A binder for this site on a bacterial hemolysin-type calcium-binding region faces a mixed chemical problem. Greasy leucine and methionine side chains lie among charged groups, histidines and exposed backbone, and covering any polar group costs it some of its contact with water.

The target sequence: MQHVLTNVDAEYFGSANGTEFQLDNVSYFTNQHAGLHGGAGIDTLKLTGAGQTLDVSKLLNVGGHDKITSIEVIDITGVGNNTLKLSMRDVLELGHENVFRNDGHTQLMVNGNAGDRVELSGMSGLAIGKGQWTNQGLISLNGQAYMVYENAALHVELLVQSSISTQLV

The starting design, a 78-residue minibinder that meets the target with two helices: SEEIKREVKREAEEIIAEFKRRMARQEEIFEEMVLDTIENPGENPEDDFEIAVLVFEFRVNRITREFKEDMLRALRKL

Co-folded model of the target and the binder:
Amino acid sequence: MQHVLTNVDAEYFGSANGTEFQLDNVSYFTNQHAGLHGGAGIDTLKLTGAGQTLDVSKLLNVGGHDKITSIEVIDITGVGNNTLKLSMRDVLELGHENVFRNDGHTQLMVNGNAGDRVELSGMSGLAIGKGQWTNQGLISLNGQAYMVYENAALHVELLVQSSISTQLV
Amino acid sequence: SEEIKREVKREAEEIIAEFKRRMARQEEIFEEMVLDTIENPGENPEDDFEIAVLVFEFRVNRITREFKEDMLRALRKL
């Protein structure tokens, strides 16, 4: 199922069979009652507008609310070069166990094109060396190559399509 | 109808079973993480423990929220 979002101050809820929320402008999230909730299934947030930057940390714990829940794929393949900012805390809070790999980890997937960028930060508040992402190399999922960024101690991983330029910050 | 109730009950039983499986898995992982804080302490083992608790809370909250959403969807069919 696809939801093409208009910039309306409203929440959107997915179906049981996986939902793709198509968003042409991340300014939707500045609306007071904005919220995207995937529910059951594998759910996607897709940025369709030109040159978008999405900072997931600004969508979680906003006044005790998460403006996104139950979304397992963030798709920045839209027009132009797009940027996604994620912390390890964001992946732990948003992601879902065992949805793409049966390895016991909390997982989030990022799809993108050449020119797209992910800024990936570690877990703040941890001792040196415990809150870092480790690049585990490429895997193939559904015929596409993904770079795996993992923290084994926290049982968390981010799957980033190989076309994306990832900067560990 | 009795047919609808039977179908909703079977669906609910599956939702409950999945909830139980996911909770049991997370309890095992939480125990592992807590014991690792003791066996492989960092410079601030209290901070490491608090992070283990935070991660467990994220996962339990997700499991509970999804269980509630699935059950409500099933119950609306009655």

Every structure and outcome here comes from computer prediction, with nothing measured at the bench. Each design adds mutations to the best design so far.

## Design 1: Q26R and R62L

Problem: The binder's Gln26, in helix 1, grazes target Glu97. Its Arg62, in helix 2, hydrogen-bonds to the backbone of target Leu92, Glu93 and Gly95, rests against His96 and forms a salt bridge with Glu97. What do Q26R and R62L do?

Solution: The design ranks lower than the start. It has no reliably modelled position on the target, so its contacts are unknown. Leucine cannot replace arginine's polar bonds, which is a plausible cause.

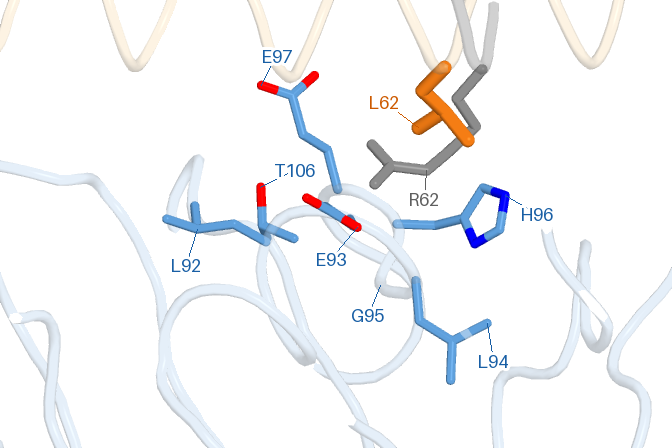
R62L near target Leu92, Glu93, Gly95 and Glu97, with the old side chain gray, the new one orange and target residues blue. Each close-up shows one of several predicted models, with close polar atoms joined by dashes; the text counts only contacts that most of the models share.

## Design 2: G42W and R62F

Problem: G42W enlarges a binder loop glycine that skims target Lys130, while R62F trades Arg62's polar network for a ring. Do aromatics suit these spots?

Solution: Binding is predicted to weaken sharply, again without a trustworthy pose. Lost hydrogen bonds, a less flexible loop or both could be responsible.

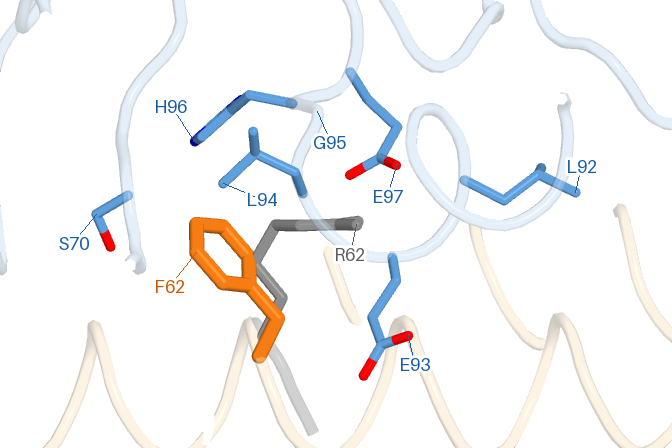
R62F, laid onto the earlier design's pose, near target Glu93, His96 and Glu97.

## Design 3: I51L and R65L

Problem: In binder helix 2, Ile51 lies against target Met123 and Leu126, and Arg65 just reaches target Ser70. How do I51L and R65L fare?

Solution: The pair outperforms the start in silico and is carried forward. The binder shifts: Leu51 meets target Leu154, Leu65 meets target Thr69, and binder Arg25 gains hydrogen bonds to target Gly104 and His155. The new seating may explain the gain, though neither mutation is isolated.

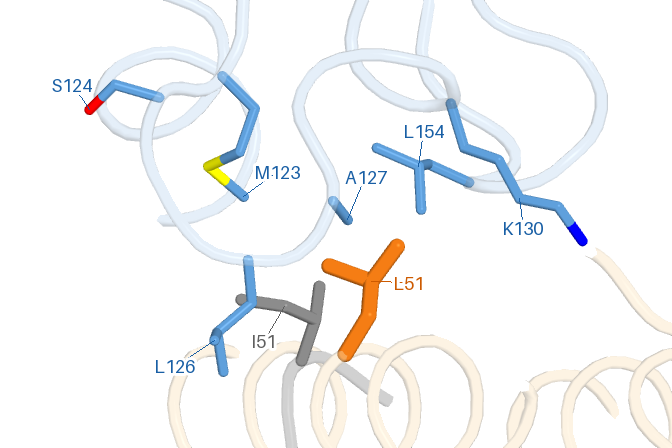
I51L among target Met123, Leu126 and Leu154.

## Design 4: R59Q and R62K

Problem: In helix 2, binder Arg59 now bonds to the target backbone at Leu92 and Gly95 and pairs with Glu97. Binder Arg62 pairs with target Asp66 and bonds to the backbone of Ile68 and Glu93. What if R59Q and R62K shorten both?

Solution: This design ranks far lower. Lys62 takes over the target's Leu92 and Gly95 backbone, while Gln59 hardly reaches the target. In this setting, two anchors seem to shrink to one.

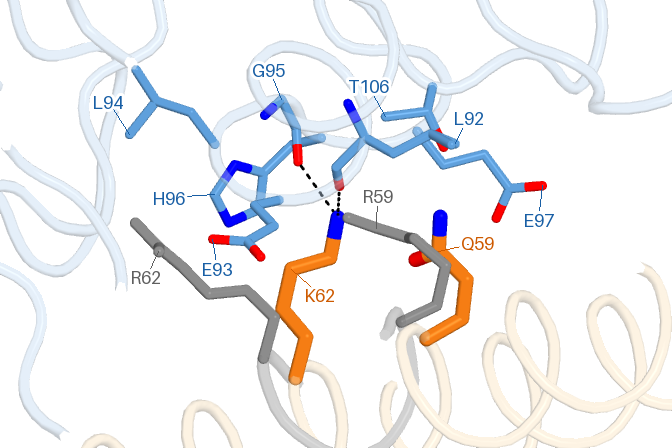
R59Q and R62K near target Leu92, Gly95 and Thr106.

## Design 5: D47A and L65R

Problem: Binder Asp47, in helix 2, leans on target Leu126, and Leu65 on target Thr69. What follows from trimming one with D47A and reverting the other with L65R?

Solution: The pair is expected to hurt badly. Both new residues keep those contacts, while binder Arg25 loses hydrogen bonds and Arg59 gains some. The contacts do not explain so large a drop.

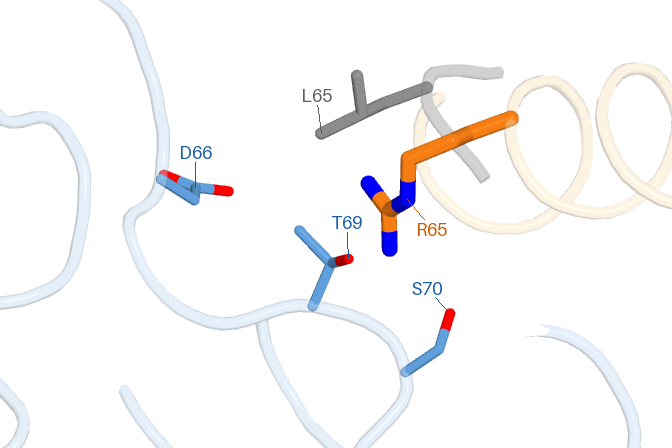
L65R beside target Asp66, Thr69 and Ser70.

## Design 6: F58I and L65R

Problem: Binder Phe58, midway along helix 2, now rests only on target Arg89. What happens when F58I accompanies the same L65R reversion beside target Thr69?

Solution: The design is predicted to bind more tightly and becomes the best design so far. The pose shifts, Ile58 nestles against target Arg89, Leu92 and Glu93, and Arg65 forms a salt bridge with target Asp66. The smaller isoleucine may let the helix settle better, since L65R brings no such gain when paired with D47A.

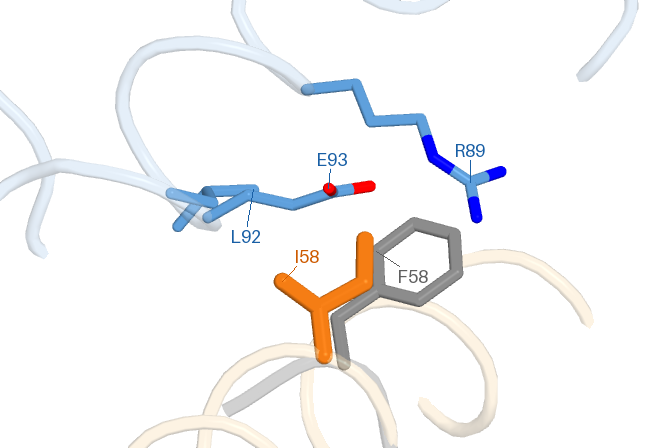
F58I against target Arg89, Leu92 and Glu93.

## Design 7: R62N and E66Y

Problem: Binder Arg62 now bonds to the target's Leu92 and Gly95 backbone and pairs with Glu97. One turn along, binder Glu66 touches target His96. What do R62N and E66Y bring?

Solution: They underperform in silico. Tyr66 touches and hydrogen-bonds to target His96, but Asn62 bonds only to the target's Glu93 backbone. Asparagine probably lacks the reach and charge this spot favors.

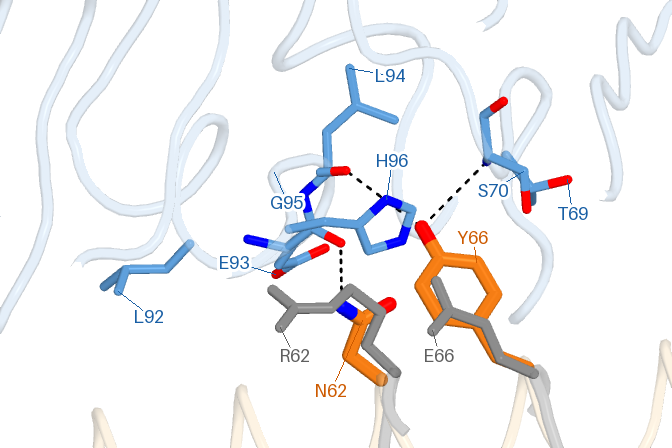
R62N and E66Y near target Glu93 and His96.

## Design 8: L54E and E69R

Problem: In binder helix 2, Leu54 covers target Met123, and Glu69 has no lasting partner. How does the site respond to L54E and E69R?

Solution: Predicted binding is much weaker, although Glu54 pairs with target Arg89 and Arg69 hydrogen-bonds to target Ser70. Holding a carboxylate against the target's greasy Met123 may cost more than these bonds repay.

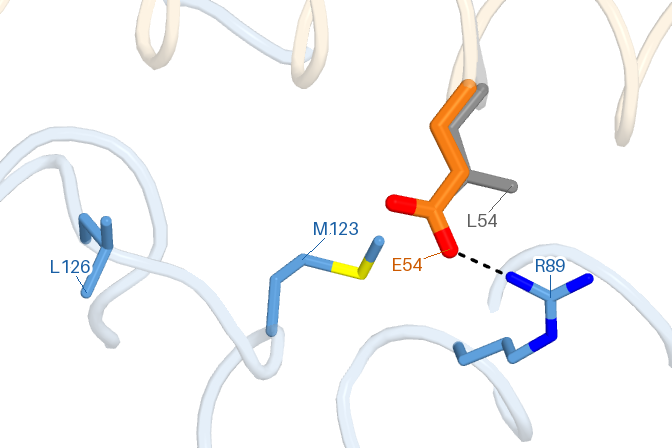
L54E near target Arg89, Met123 and Leu126.

## Design 9: R59Q and R62K alongside Ile58

Problem: Binder Arg59 now hydrogen-bonds to target Thr106 and the backbone of Leu154 and His155, while Arg62 holds target Leu92, Gly95 and Glu97. How do R59Q and R62K perform from here?

Solution: The design ranks higher, and both mutations are kept. Gln59 retains target Thr106, Lys62 retains the backbone bonds, and binder Arg21 and Arg25 pair with target Glu97. Unlike in design 4, each new residue inherits part of its predecessor's job, which may explain the opposite result.

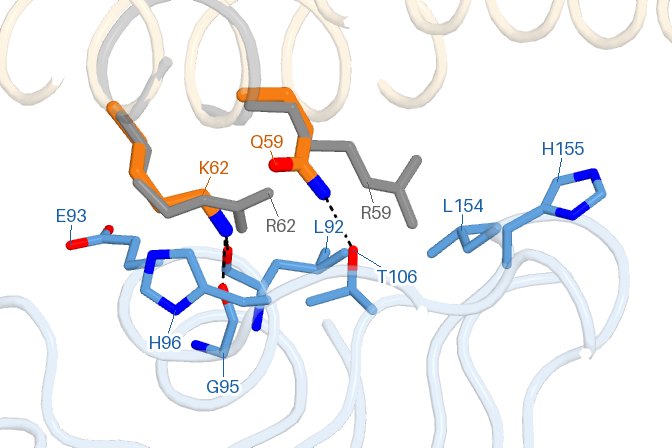
R59Q and R62K near target Leu92, Gly95, Thr106 and His155.

## Design 10: E32M and E66V

Problem: Binder Glu32, in helix 1, hydrogen-bonds to target His155, as Glu66 does to target His96. What comes of making both nonpolar with E32M and E66V?

Solution: The design underperforms heavily in silico. Met32 lies against target His155, and Val66 merely brushes target Ser70. One or both histidines apparently prefer a hydrogen-bonding partner.

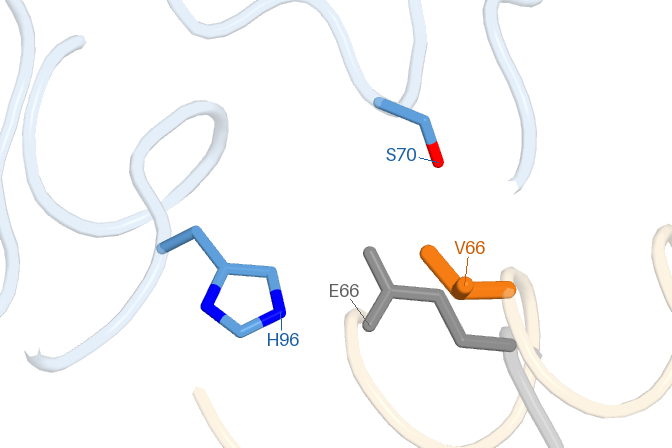
E66V near target Ser70 and His96.

## Design 11: L54E and I58W

Problem: Binder Leu54 covers target Met123, and Ile58 fits against target Arg89, Leu92 and Glu93. What is the effect of L54E with I58W?

Solution: It ranks far lower. Glu54 again pairs with target Arg89, while Trp58 leaves target Leu92 and Glu93 for Met123. Both designs with L54E fall steeply, suggesting that the acid is unwelcome, though tryptophan's bulk may contribute.

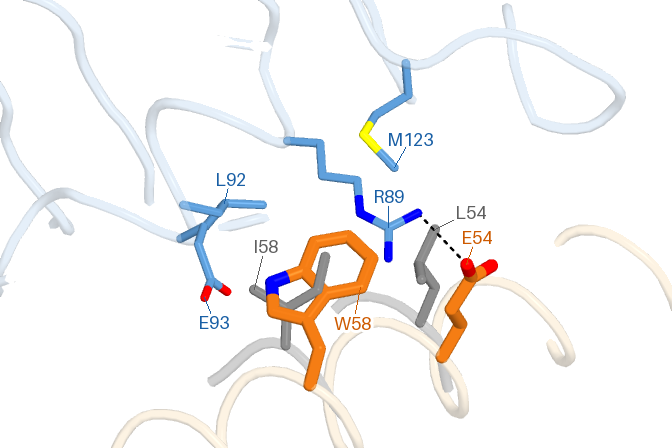
I58W and L54E among target Arg89, Leu92, Glu93 and Met123.

## Design 12: Q59T and E69R

Problem: Binder Gln59 hydrogen-bonds to target Thr106, and Glu69 grazes target Ser70. Where do Q59T and E69R lead?

Solution: They are predicted to weaken binding greatly. Arg69 bonds to target Thr69 and Ser70, but Thr59 seems too short to reach target Thr106. E69R also appears in design 8, so it may share the blame.

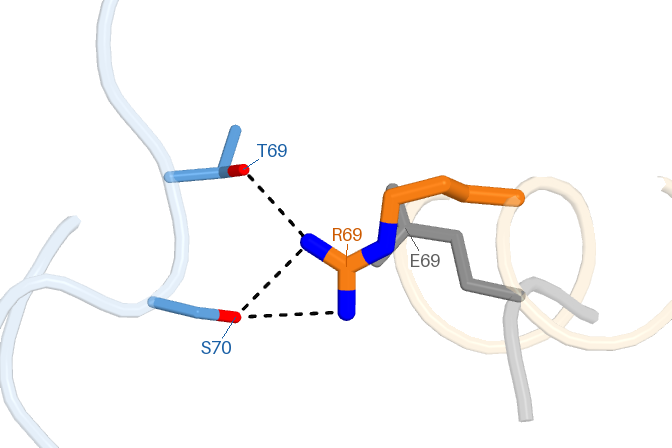
E69R beside target Thr69 and Ser70.

## Design 13: R22T and K62N

Problem: Binder Arg22, in helix 1, skims target His96, while Lys62 bonds to the target's Leu92 and Gly95 backbone. How do the shorter, neutral residues of R22T and K62N compare?

Solution: They are expected to hurt substantially. Thr22 has no stable contact, and Asn62 bonds to target Leu92 and Glu93 but misses Gly95. As in design 7, the backbone carbonyls there seem to favor a long, positive side chain.

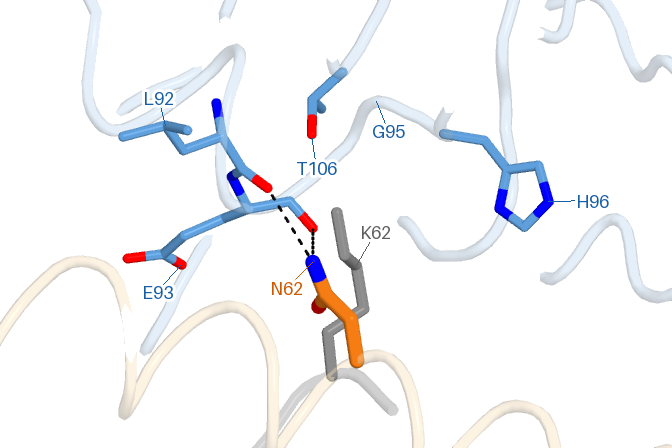
K62N near target Leu92, Glu93 and Gly95.

## Design 14: D36W and K62M

Problem: Binder Asp36, in helix 1, forms a salt bridge with target Lys130. What if D36W replaces it, while K62M makes the backbone-bonding lysine nonpolar?

Solution: The design is predicted to bind far more weakly. Trp36 rests on target Lys130, which loses its hydrogen bond to the backbone of binder Asn40. Met62 makes only glancing contacts, so length without a hydrogen-bond donor appears insufficient.

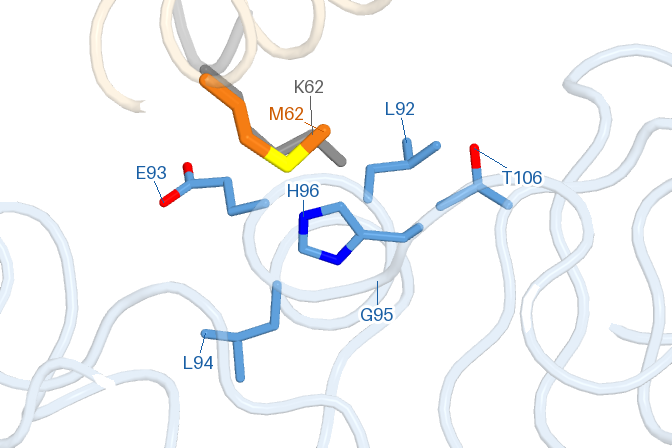
K62M near target Leu92, Gly95 and His96.

## Design 15: R25Y and D36W

Problem: In binder helix 1, Arg25 pairs with target Glu97 and bonds to the target's Gly104 backbone, while Asp36 pairs with target Lys130. What do R25Y and D36W do together?

Solution: The result ranks far lower. Tyr25 keeps the backbone bond and Trp36 touches target Lys130, but both salt bridges vanish, along with binder Asn40's bond. The rings probably compensate poorly for these combined losses.

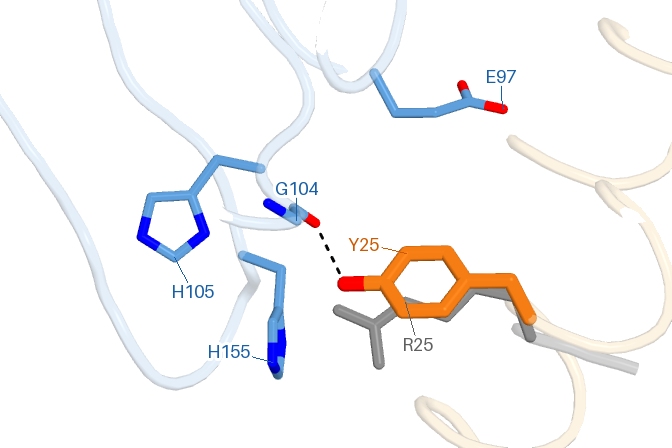
R25Y near target Glu97, Gly104 and His155.

## Design 16: D48Y and I58L

Problem: In binder helix 2, Asp48 pairs with target Lys130, and Ile58 contacts target Arg89, Leu92 and Glu93. How do D48Y and I58L fare?

Solution: The ranking is about unchanged, and neither is kept. Tyr48 lies against target Lys130, and Leu58 retains target Arg89 and Glu93. The salt bridges from binder positions 36 and 48 both disappear, suggesting that they are dispensable here.

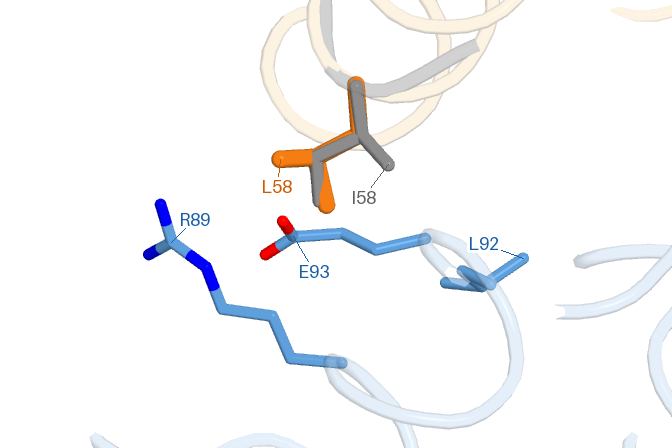
I58L against target Arg89, Leu92 and Glu93.

## Design 17: E32L and D36Y

Problem: Binder Glu32 hydrogen-bonds to target His155, and Asp36 pairs with target Lys130. What happens when E32L and D36Y remove both acids?

Solution: The design underperforms by a wide margin in silico. Neither new residue holds a steady contact, and binder Asn40 and Leu51 lose target Lys130. This end of helix 1 may sit better with polar, nonaromatic side chains.

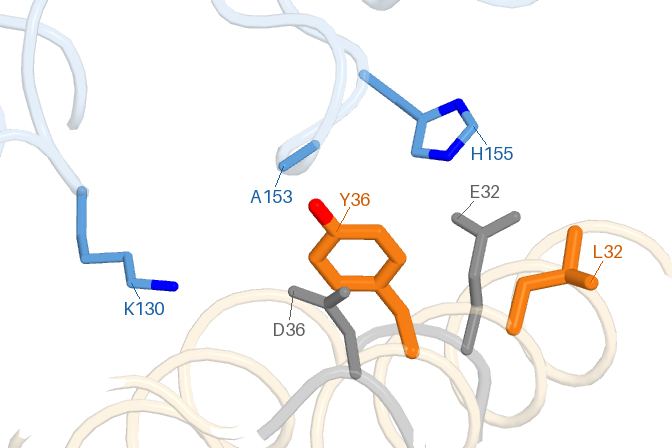
E32L and D36Y near target Lys130, Ala153 and His155.

## Design 18: I29V and D48L

Problem: Binder Ile29, in helix 1, rests on target His155, while Asp48 pairs with target Lys130. What do I29V and D48L change?

Solution: Binding is predicted to weaken. Both new residues still touch their partners, but target Lys130 loses that salt bridge and its bond to binder Asn40. Since design 16 tolerates losing the bridge, the missing hydrogen bond or the smaller valine may matter more.

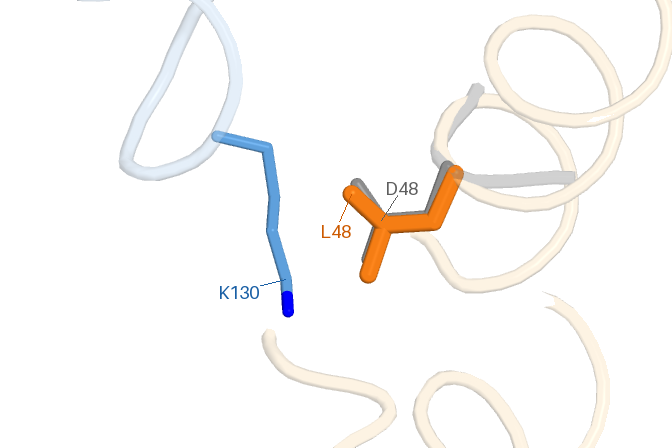
D48L beside target Lys130.

## What this target wants

Design 9 is the best overall. It carries I51L, F58I, R59Q and R62K, ranks far higher than the start and has a confidently predicted interface.

Its sequence: SEEIKREVKREAEEIIAEFKRRMARQEEIFEEMVLDTIENPGENPEDDFELAVLVFEIQVNKITREFKEDMLRALRKL

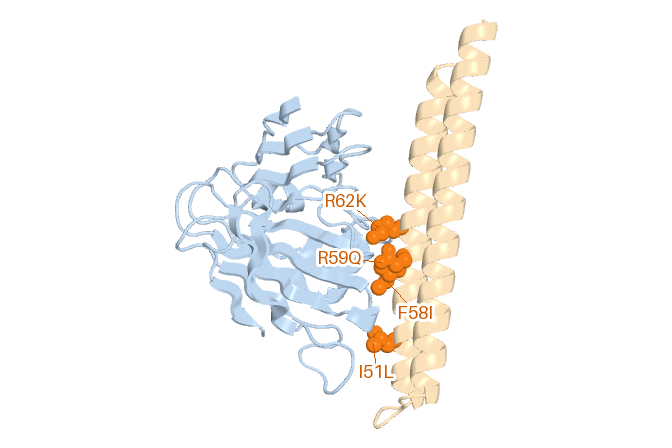
The final complex, with the target pale blue, the binder pale orange and side chains that differ from the start as orange spheres.

The predictions favor an aliphatic center on binder helix 2: Leu51, Leu54 and Val55 over the target's Met123 and Leu154, and isoleucine or perhaps leucine at 58 beside target Arg89. Position 62 does best with a long, positive donor for the target's Leu92 and Gly95 backbone. Lysine there, with Gln59 reaching target Thr106, is favored when binder Ile58 and Arg65 are in place.

Around this center, they favor matched polar partners: binder Arg21 and Arg25 for target Glu97, Arg65 for target Asp66, and Glu32 and Glu66 for target His155 and His96. Binder Ile29 and Met33 add cover over target His155 and Leu154. At target Lys130, the bond from binder Asn40's backbone tracks the outcomes more closely than either salt bridge.

Because the mutations come in pairs, individual blame is uncertain. Still, the predictions argue against nonpolar or short residues at binder position 62, an acid at 54, aromatics at 36, aliphatic residues at 32 or 66, and arginine at 69, even where these make new contacts.